# Substitutions in a nanobody against a goby S100-Z-like protein

The binder, a nanobody, covered a surface of the S100-Z-like protein from Gobiidae formed by a central loop, the helices on either side of it, and the C-terminal helix. All structures and effects on binding were computed with a model, and none was measured.

Target sequence: MPKLAQGMATIKQVFDEYAKGDNQLSKAELSELLRKEFGMEPGQNAAADKMFNALDQDKSNSIDFKEFVTFVASLTLILNE

Starting nanobody: QVQLQESGGGLVQAGGSLRLSCAASEHLDDIFALGWFRQAPGKEREFVAAIHLLLDPTYYADSVKGRFTISRDNAKRTQYLQMSSLKPEDTAVYYCAASSSLLGVRVEEKYDYWGQGTQVTVSS

Modelled complex:
């Protein structure tokens, strides 16, 4: 499998693991993902909330895969500053 | 109100080392980055080092790369700046800071929490 396709499949797999079959990340599920995948400390609740609100562009109170991919792209900017 | 407090500053000979510490008076739950800035007499405050709290990448001003190391200890709510191979031009007041912004770790205006500063003086 080409490298880019493998990367995209991994992003989808991680999303699905935390979304628990409803294809949406709740605030709690995003917080768990940030802690486990990105090392966010458990006590960073306001930071996690701020990130959830920024990603929840349609105000559905959940994060779909499209919004999650936008977040992953933002991490590239952090790493290359 | 949350306060940041630097310690470990002082007078040191050129070529020497100092370790600066920065402790928060209470837990900050809204931050993405920790940083150090410095201001020499007659100059504007400048970026020195930062660490982003997502995956802990570190960033340094070119003038300090290879000589300074930023680190943190989440259990103690403390960040550190290890300074080695110090030069007279490193003489400045050093400020620790924390940012609630996801991006812009080098940008002074993105930092919301600031310490009062600690003097570092490097004699030749």
């Amino acid at each position: 499998m080409p490298k880019l396709a493998q990367g995209m499949a991994t992003i989808k797999q991680v999303f699905d693991e935390y979304a628990k079959g409803d294809n949406q990340l709740s605030k709690a599920e995003l917080s768990e993902l940030l802690r486990k995948e990105f090392g966010m400390e458990p006590g960073q609740n306001a930071a996690a909330d701020k990130m959830f609100n920024a990603l929840d562009q349609d105000k559905s109170n959940s994060i779909d895969f499209k919004e999650f991919v936008t977040f992953v792209a933002s991490l590239t900017l952090i790493l290359n500053e | 109100q949350v306060q940041l407090q630097e310690s470990g500053g002082g007078l040191v000979q050129a070529g020497g080392s100092l370790r600066l510490s920065c402790a928060a008076s209470e837990h900050l739950d809204d931050i993405f980055a920790l940083g150090w800035f410095r201001q020499a007499p007659g100059k504007e405050r400048e970026f020195v080092a930062a660490i982003h709290l997502l995956l802990d990448p570190t960033y340094y001003a070119d003038s300090v790369k290879g000589r300074f190391t930023i680190s943190r200890d989440n259990a103690k709510r403390t960040q550190y700046l290890q300074m080695s191979s110090l030069k007279p031009e490193d003489t400045a007041v050093y400020y620790c800071a924390a940012s609630s912004s996801l991006l812009g770790v080098r940008v002074e205006e993105k930092y919301d929490y600031w310490g009062q500063g600690t003097q570092v003086t490097v004699s030749s």

Residues are numbered sequentially along each chain, not by an antibody scheme. Each step made one substitution in the parent, the best design up to that point.

## 1. Leu28Arg

Predicted affinity fell with Leu28Arg in CDR1. Both leucine and arginine reached the target only through a backbone hydrogen bond to its Gln44. The added charge thus found no partner, but the contacts did not explain the decline, and leucine stayed.

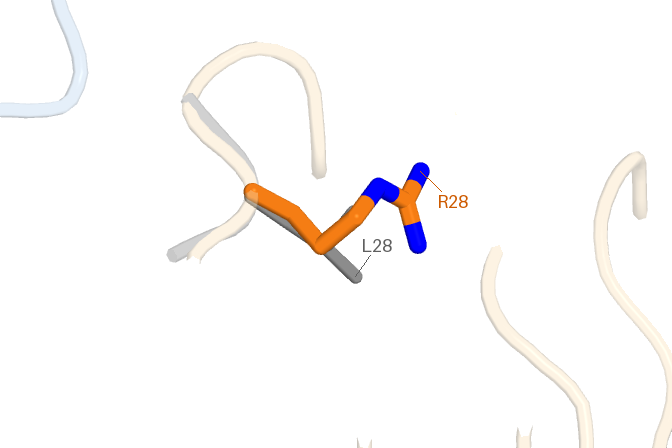
Leu28Arg, with no target residue near enough to draw; in all close-ups the old side chain is gray, the new one orange and target residues blue. The close-ups each come from a single predicted structure, whose polar contacts are dashed; the text follows the consensus of the predictions, so the two can differ.

## 2. Tyr59Ile

Tyr59Ile in CDR2 left predicted binding about the same. Tyrosine had hydrogen-bonded to the backbone of target Ile78 and rested against target Glu81. Isoleucine, with no hydroxyl, kept only the Glu81 contact. A new hydrogen bond from binder Ser100 to target Lys50 may have offset the loss. The parent was retained.

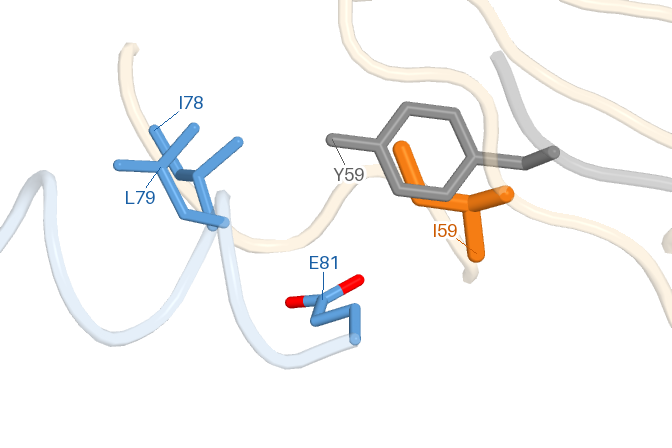
Tyr59Ile beside target Ile78, Leu79 and Glu81.

## 3. Gly104Val

Gly104Val in CDR3 outperformed the parent in silico and was carried forward. Glycine had made a backbone hydrogen bond to target Glu81, whereas valine had no persistent target contact.

Nearby contacts shifted, however. Binder Leu102 moved from target Ile78 to Leu75, and binder Leu103 from target Leu77 to Ser74. Target Ile78 gained contact with binder Tyr59 and largely lost it with His52. Valine restricts the backbone far more than glycine, so it may have helped indirectly by reseating the loop on the C-terminal helix.

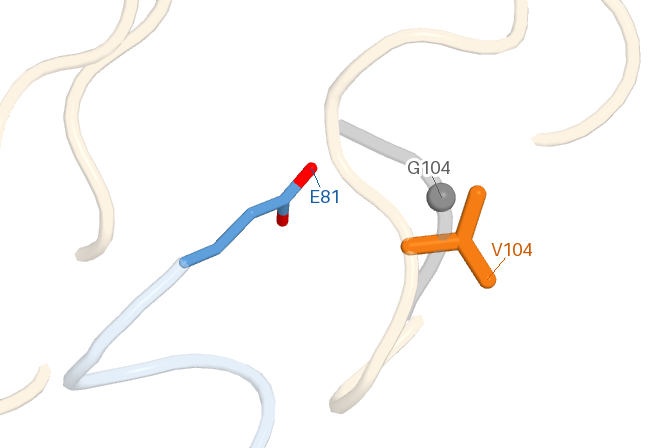
Gly104Val near target Glu81.

## 4. His52Tyr

His52Tyr in CDR2 was predicted to strengthen binding and joined Val104 in the parent. Histidine had only grazed target Ile78, while tyrosine lay against both Leu75 and Ile78. The larger ring probably covered this greasy helical face better, outweighing the contacts lost between binder Leu102 and target Leu75 and between binder Val105 and target Ile78.

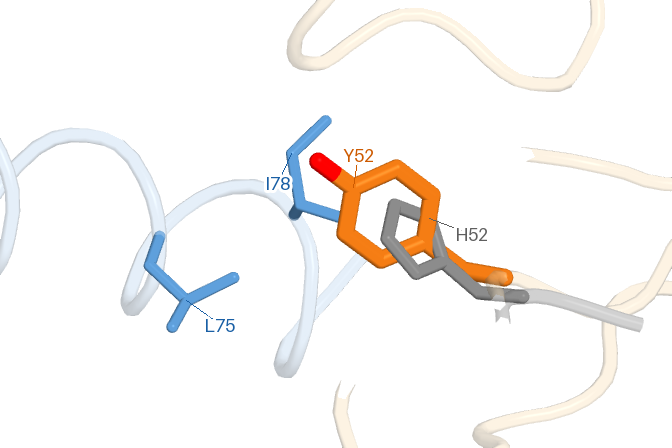
His52Tyr with target Leu75 and Ile78.

## 5. Leu102Trp

Leu102Trp in CDR3 was far inferior by the score and was dropped. Leucine had packed against target Met51, but the tryptophan variant could not be placed reliably on the target. The bulky indole may have been hard to accommodate in this parent, although no dependable contacts were available to test that idea.

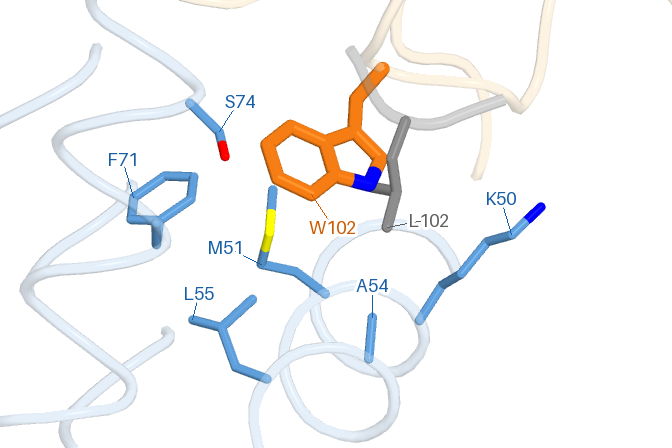
Leu102Trp, laid onto the parent's pose, with target Lys50, Met51, Ala54, Leu55, Phe71 and Ser74.

## 6. Leu28Ile

With Leu28Ile, predicted affinity was essentially unchanged. The backbone hydrogen bond from this CDR1 position to target Gln44 persisted, and binder Val105 regained contact with target Ile78. Exchanging one aliphatic isomer for another plausibly mattered little because neither side chain engaged the target. Leucine was kept.

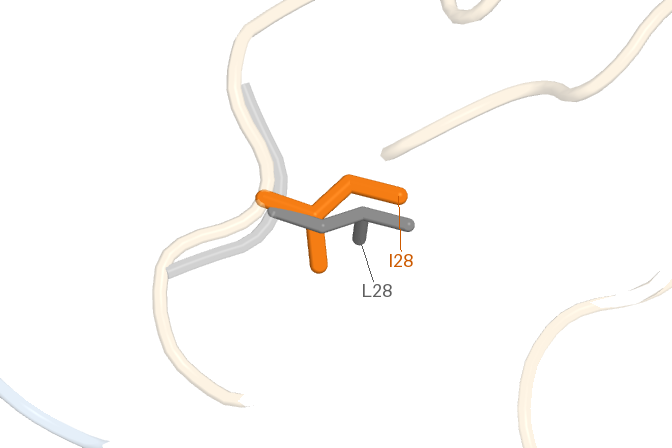
Leu28Ile, with no target residue close enough to be drawn.

## 7. Leu55Ser

Predicted binding was much weaker after Leu55Ser in CDR2. Binder Leu55 had formed a main-chain hydrogen bond with target Phe38 and packed against Phe38 and Leu79. The serine variant gave no trustworthy pose and was rejected. Serine can make the same backbone bond, so the likelier cause was the loss of a nonpolar side chain bridging these hydrophobic residues.

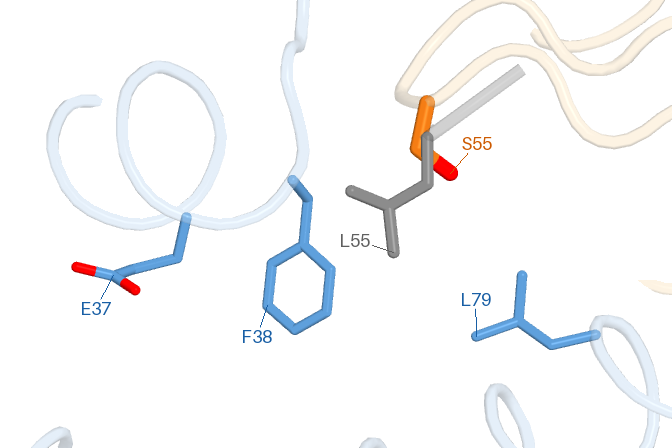
Leu55Ser, overlaid on the parent's pose, with target Glu37, Phe38 and Leu79.

## 8. Phe32Tyr

Phe32Tyr in CDR1 underperformed badly in silico. Phenylalanine had sat against target Ala47 and Met51, and with tyrosine the model found no convincing arrangement of the complex. The added hydroxyl may have lacked room or a hydrogen-bonding partner in this nonpolar spot. Phenylalanine remained.

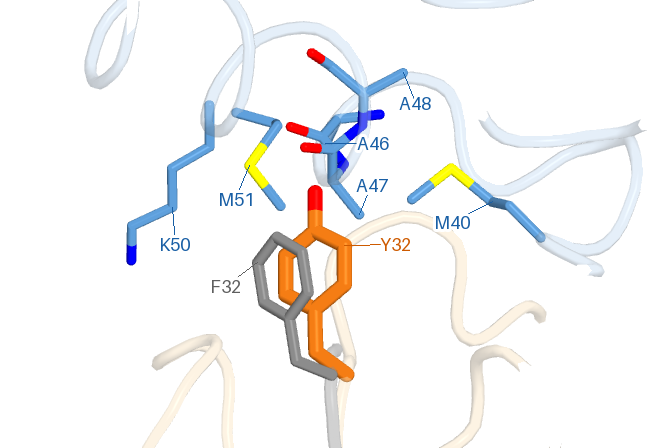
Phe32Tyr, placed on the parent's pose, among target Met40, Ala46, Ala47, Ala48, Lys50 and Met51.

## 9. His27Tyr

Predicted affinity rose with His27Tyr in CDR1, and this variant became the parent. Histidine had touched target Gly43 and hydrogen-bonded to its backbone. Tyrosine instead hydrogen-bonded to target Glu41 and Gln44 while lying against Gly43 and Gln44. A longer aromatic side chain with a polar tip appeared to suit this loop, which offered both a surface for the ring and polar partners.

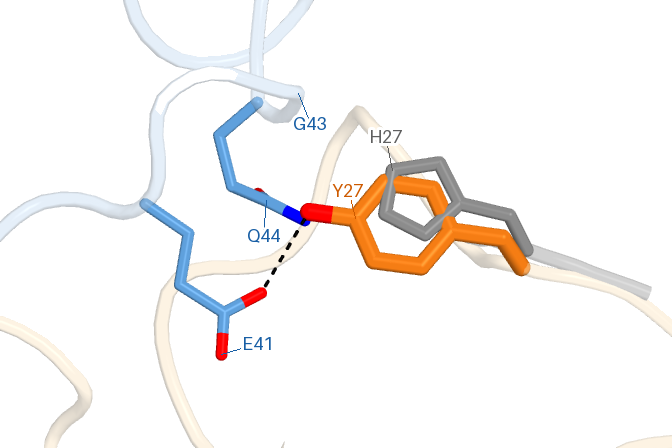
His27Tyr with target Glu41, Gly43 and Gln44.

## 10. Leu102Trp

Leu102Trp, now made alongside Tyr27, was about level with the parent by the score and was not adopted. Where leucine had touched only target Met51, tryptophan reached target Met51, Leu55, Phe71, Ser74 and Leu75. Binder Tyr52 gained contact with target Leu79, but binder Leu103 lost target Ser74 and Leu75, so the indole may largely have taken over its neighbor's surface.

The contrast with step 5 suggested that tolerance of tryptophan depended on the rest of the binder, though the contacts did not show how.

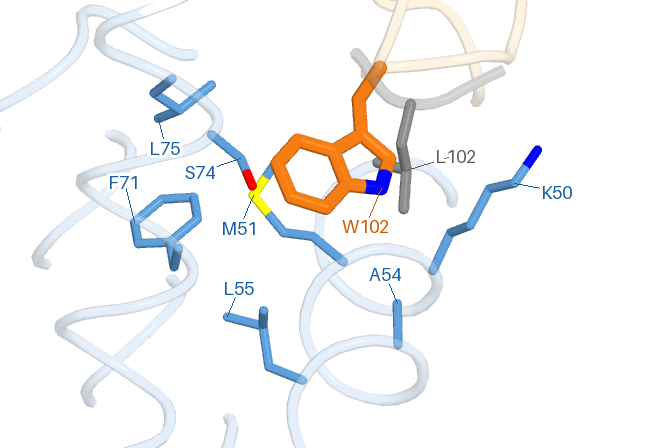
Leu102Trp among target Lys50, Met51, Ala54, Leu55, Phe71, Ser74 and Leu75.

## 11. Pro57Val

Pro57Val in CDR2 made no appreciable difference to predicted binding. Valine rested on target Leu79 as proline had, while binder Tyr52 gained a contact with that residue and binder Leu55 lost one. Either small nonpolar side chain seemed adequate, and proline was left in place.

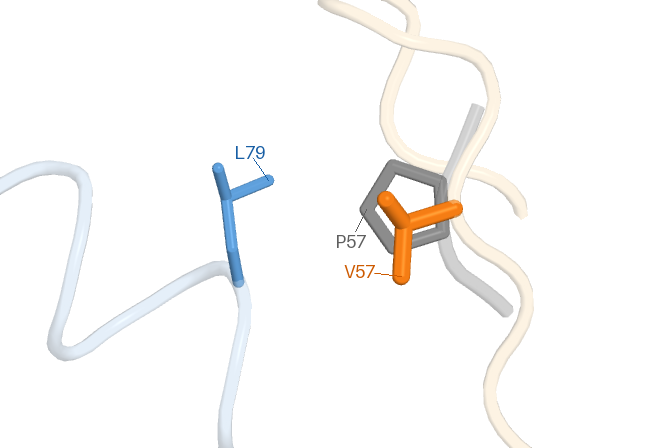
Pro57Val next to target Leu79.

## 12. Leu54Ile

Leu54Ile in CDR2 was predicted to weaken binding. Both isomers contacted target Phe38, Met40 and Leu75, but with isoleucine, binder Tyr52 lost its contact with Leu75. Branching closer to the backbone may have disturbed the packing of this hydrophobic cluster. The substitution was discarded.

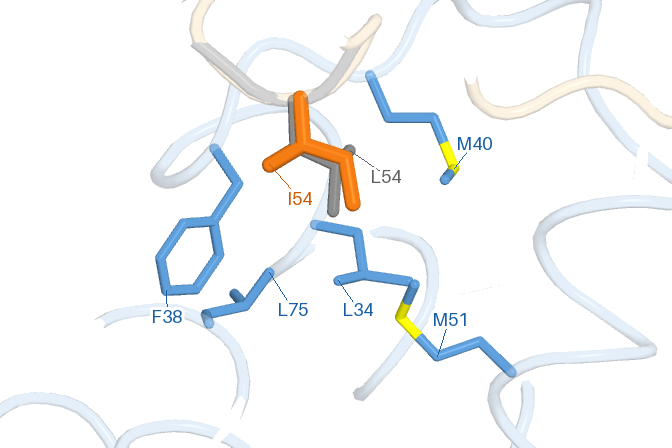
Leu54Ile with target Leu34, Phe38, Met40, Met51 and Leu75.

## 13. Tyr52His

The reversion Tyr52His underperformed the parent in silico. Tyrosine's packing against target Leu75 and Ile78 gave way to a marginal touch on Ile78. Binder Leu55 also lost target Leu79 and binder Leu103 lost target Leu75, although binder Asp29 gained contact with target Ala46. As in step 4, the larger ring seemed to support the hydrophobic interface, and Tyr52 was retained.

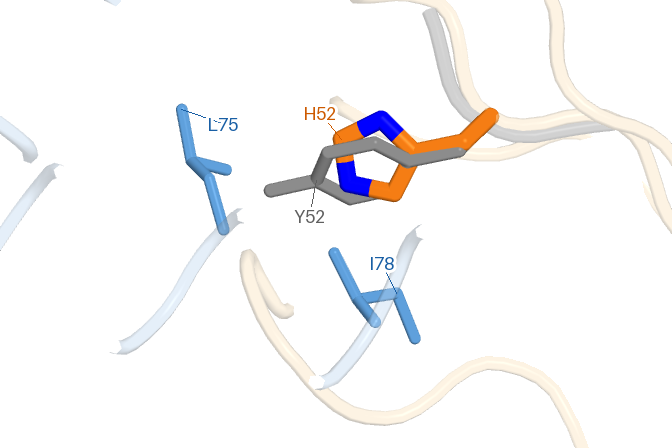
Tyr52His beside target Leu75 and Ile78.

## 14. Tyr27Arg

Predicted affinity fell sharply with Tyr27Arg. Tyrosine had hydrogen-bonded to target Glu41 and Gln44 and packed against Gly43 and Gln44, whereas the arginine variant had no reliable placement. Although arginine could in principle pair with Glu41, its flexible, charged chain was apparently a poor replacement for a ring. Tyrosine stayed.

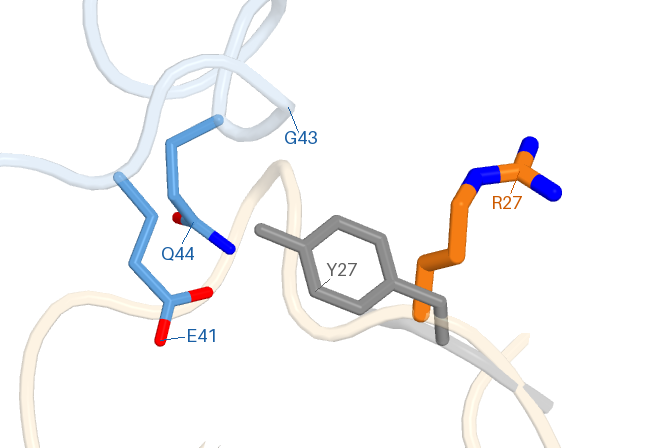
Tyr27Arg, superimposed on the parent's pose, with target Glu41, Gly43 and Gln44.

## 15. Ile31Tyr

Ile31Tyr in CDR1 was inferior by the score and was not kept. Isoleucine's backbone hydrogen bond to target Gln44 was replaced by tyrosine packing against that residue. Binder Leu53 gained contacts with target Met40 and Gln44, while binder Tyr27 exchanged its hydrogen bond to target Glu41 for one to the Gly43 backbone. The added packing seemingly did not compensate for the altered hydrogen bonds.

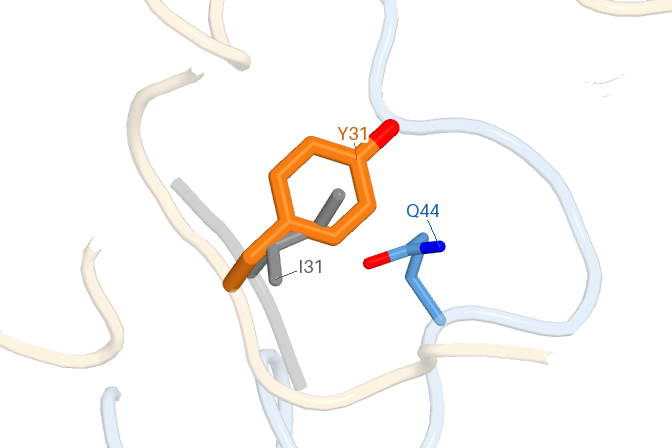
Ile31Tyr near target Gln44.

## 16. Asp29Tyr

Asp29Tyr in CDR1 made predicted binding far weaker and was rejected. The position kept its main-chain hydrogen bonds with target Ala46 and Ala47. Target Glu41, however, lost both its hydrogen bond with binder Tyr27 and its salt bridge with framework Arg72. Replacing a small acid with a bulky ring may have shifted the loops enough to break these links.

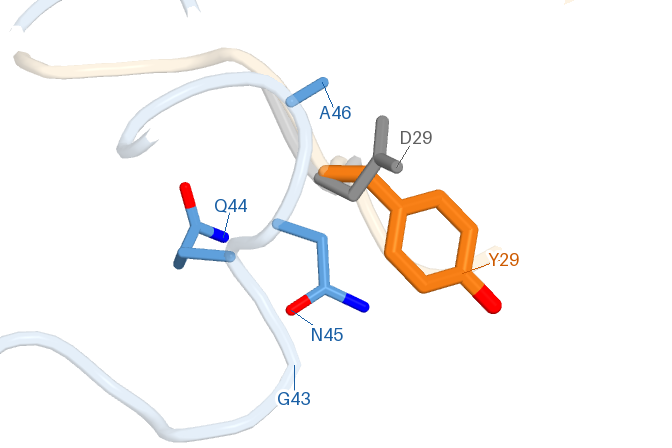
Asp29Tyr with target Gly43, Gln44, Asn45 and Ala46.

## The best design and what the predictions favored

The best design carried His27Tyr, His52Tyr and Gly104Val. It far outperformed the starting nanobody in silico, and its interface was modelled with confidence.

Final nanobody: QVQLQESGGGLVQAGGSLRLSCAASEYLDDIFALGWFRQAPGKEREFVAAIYLLLDPTYYADSVKGRFTISRDNAKRTQYLQMSSLKPEDTAVYYCAASSSLLVVRVEEKYDYWGQGTQVTVSS

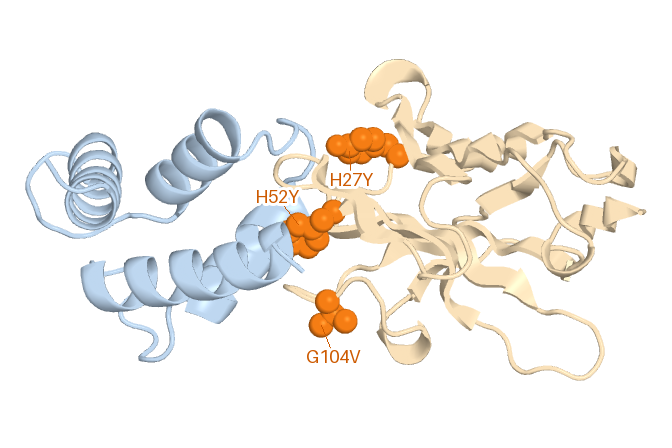
The final complex, with the target pale blue, the binder pale orange and the side chains that differ from the start as orange spheres.

On the target's hydrophobic surface, the predictions favored closely fitted side chains. Binder Tyr52 covered target Leu75 and Ile78, binder Leu54 and Leu55 met target Phe38, and binder Phe32 and Leu102 met target Met51. Binder Leu103 lay along the C-terminal helix, probably helped by valine at 104.

Around the target's central loop, they favored Tyr27 and an intact polar network. Target Glu41 engaged binder Tyr27, Arg72 and Asn74, while the backbone of binder residues 28, 29 and 31 bonded to target Gln44, Ala46 and Ala47. Isoleucine at binder position 28 or 59 and valine at 57 were tolerated without gain.

The predictions argued against arginine at binder positions 27 and 28, tyrosine at 29, 31 and 32, histidine at 52, isoleucine at 54 and serine at 55. Tryptophan at 102 was neutral at best, despite its broader contact with the target.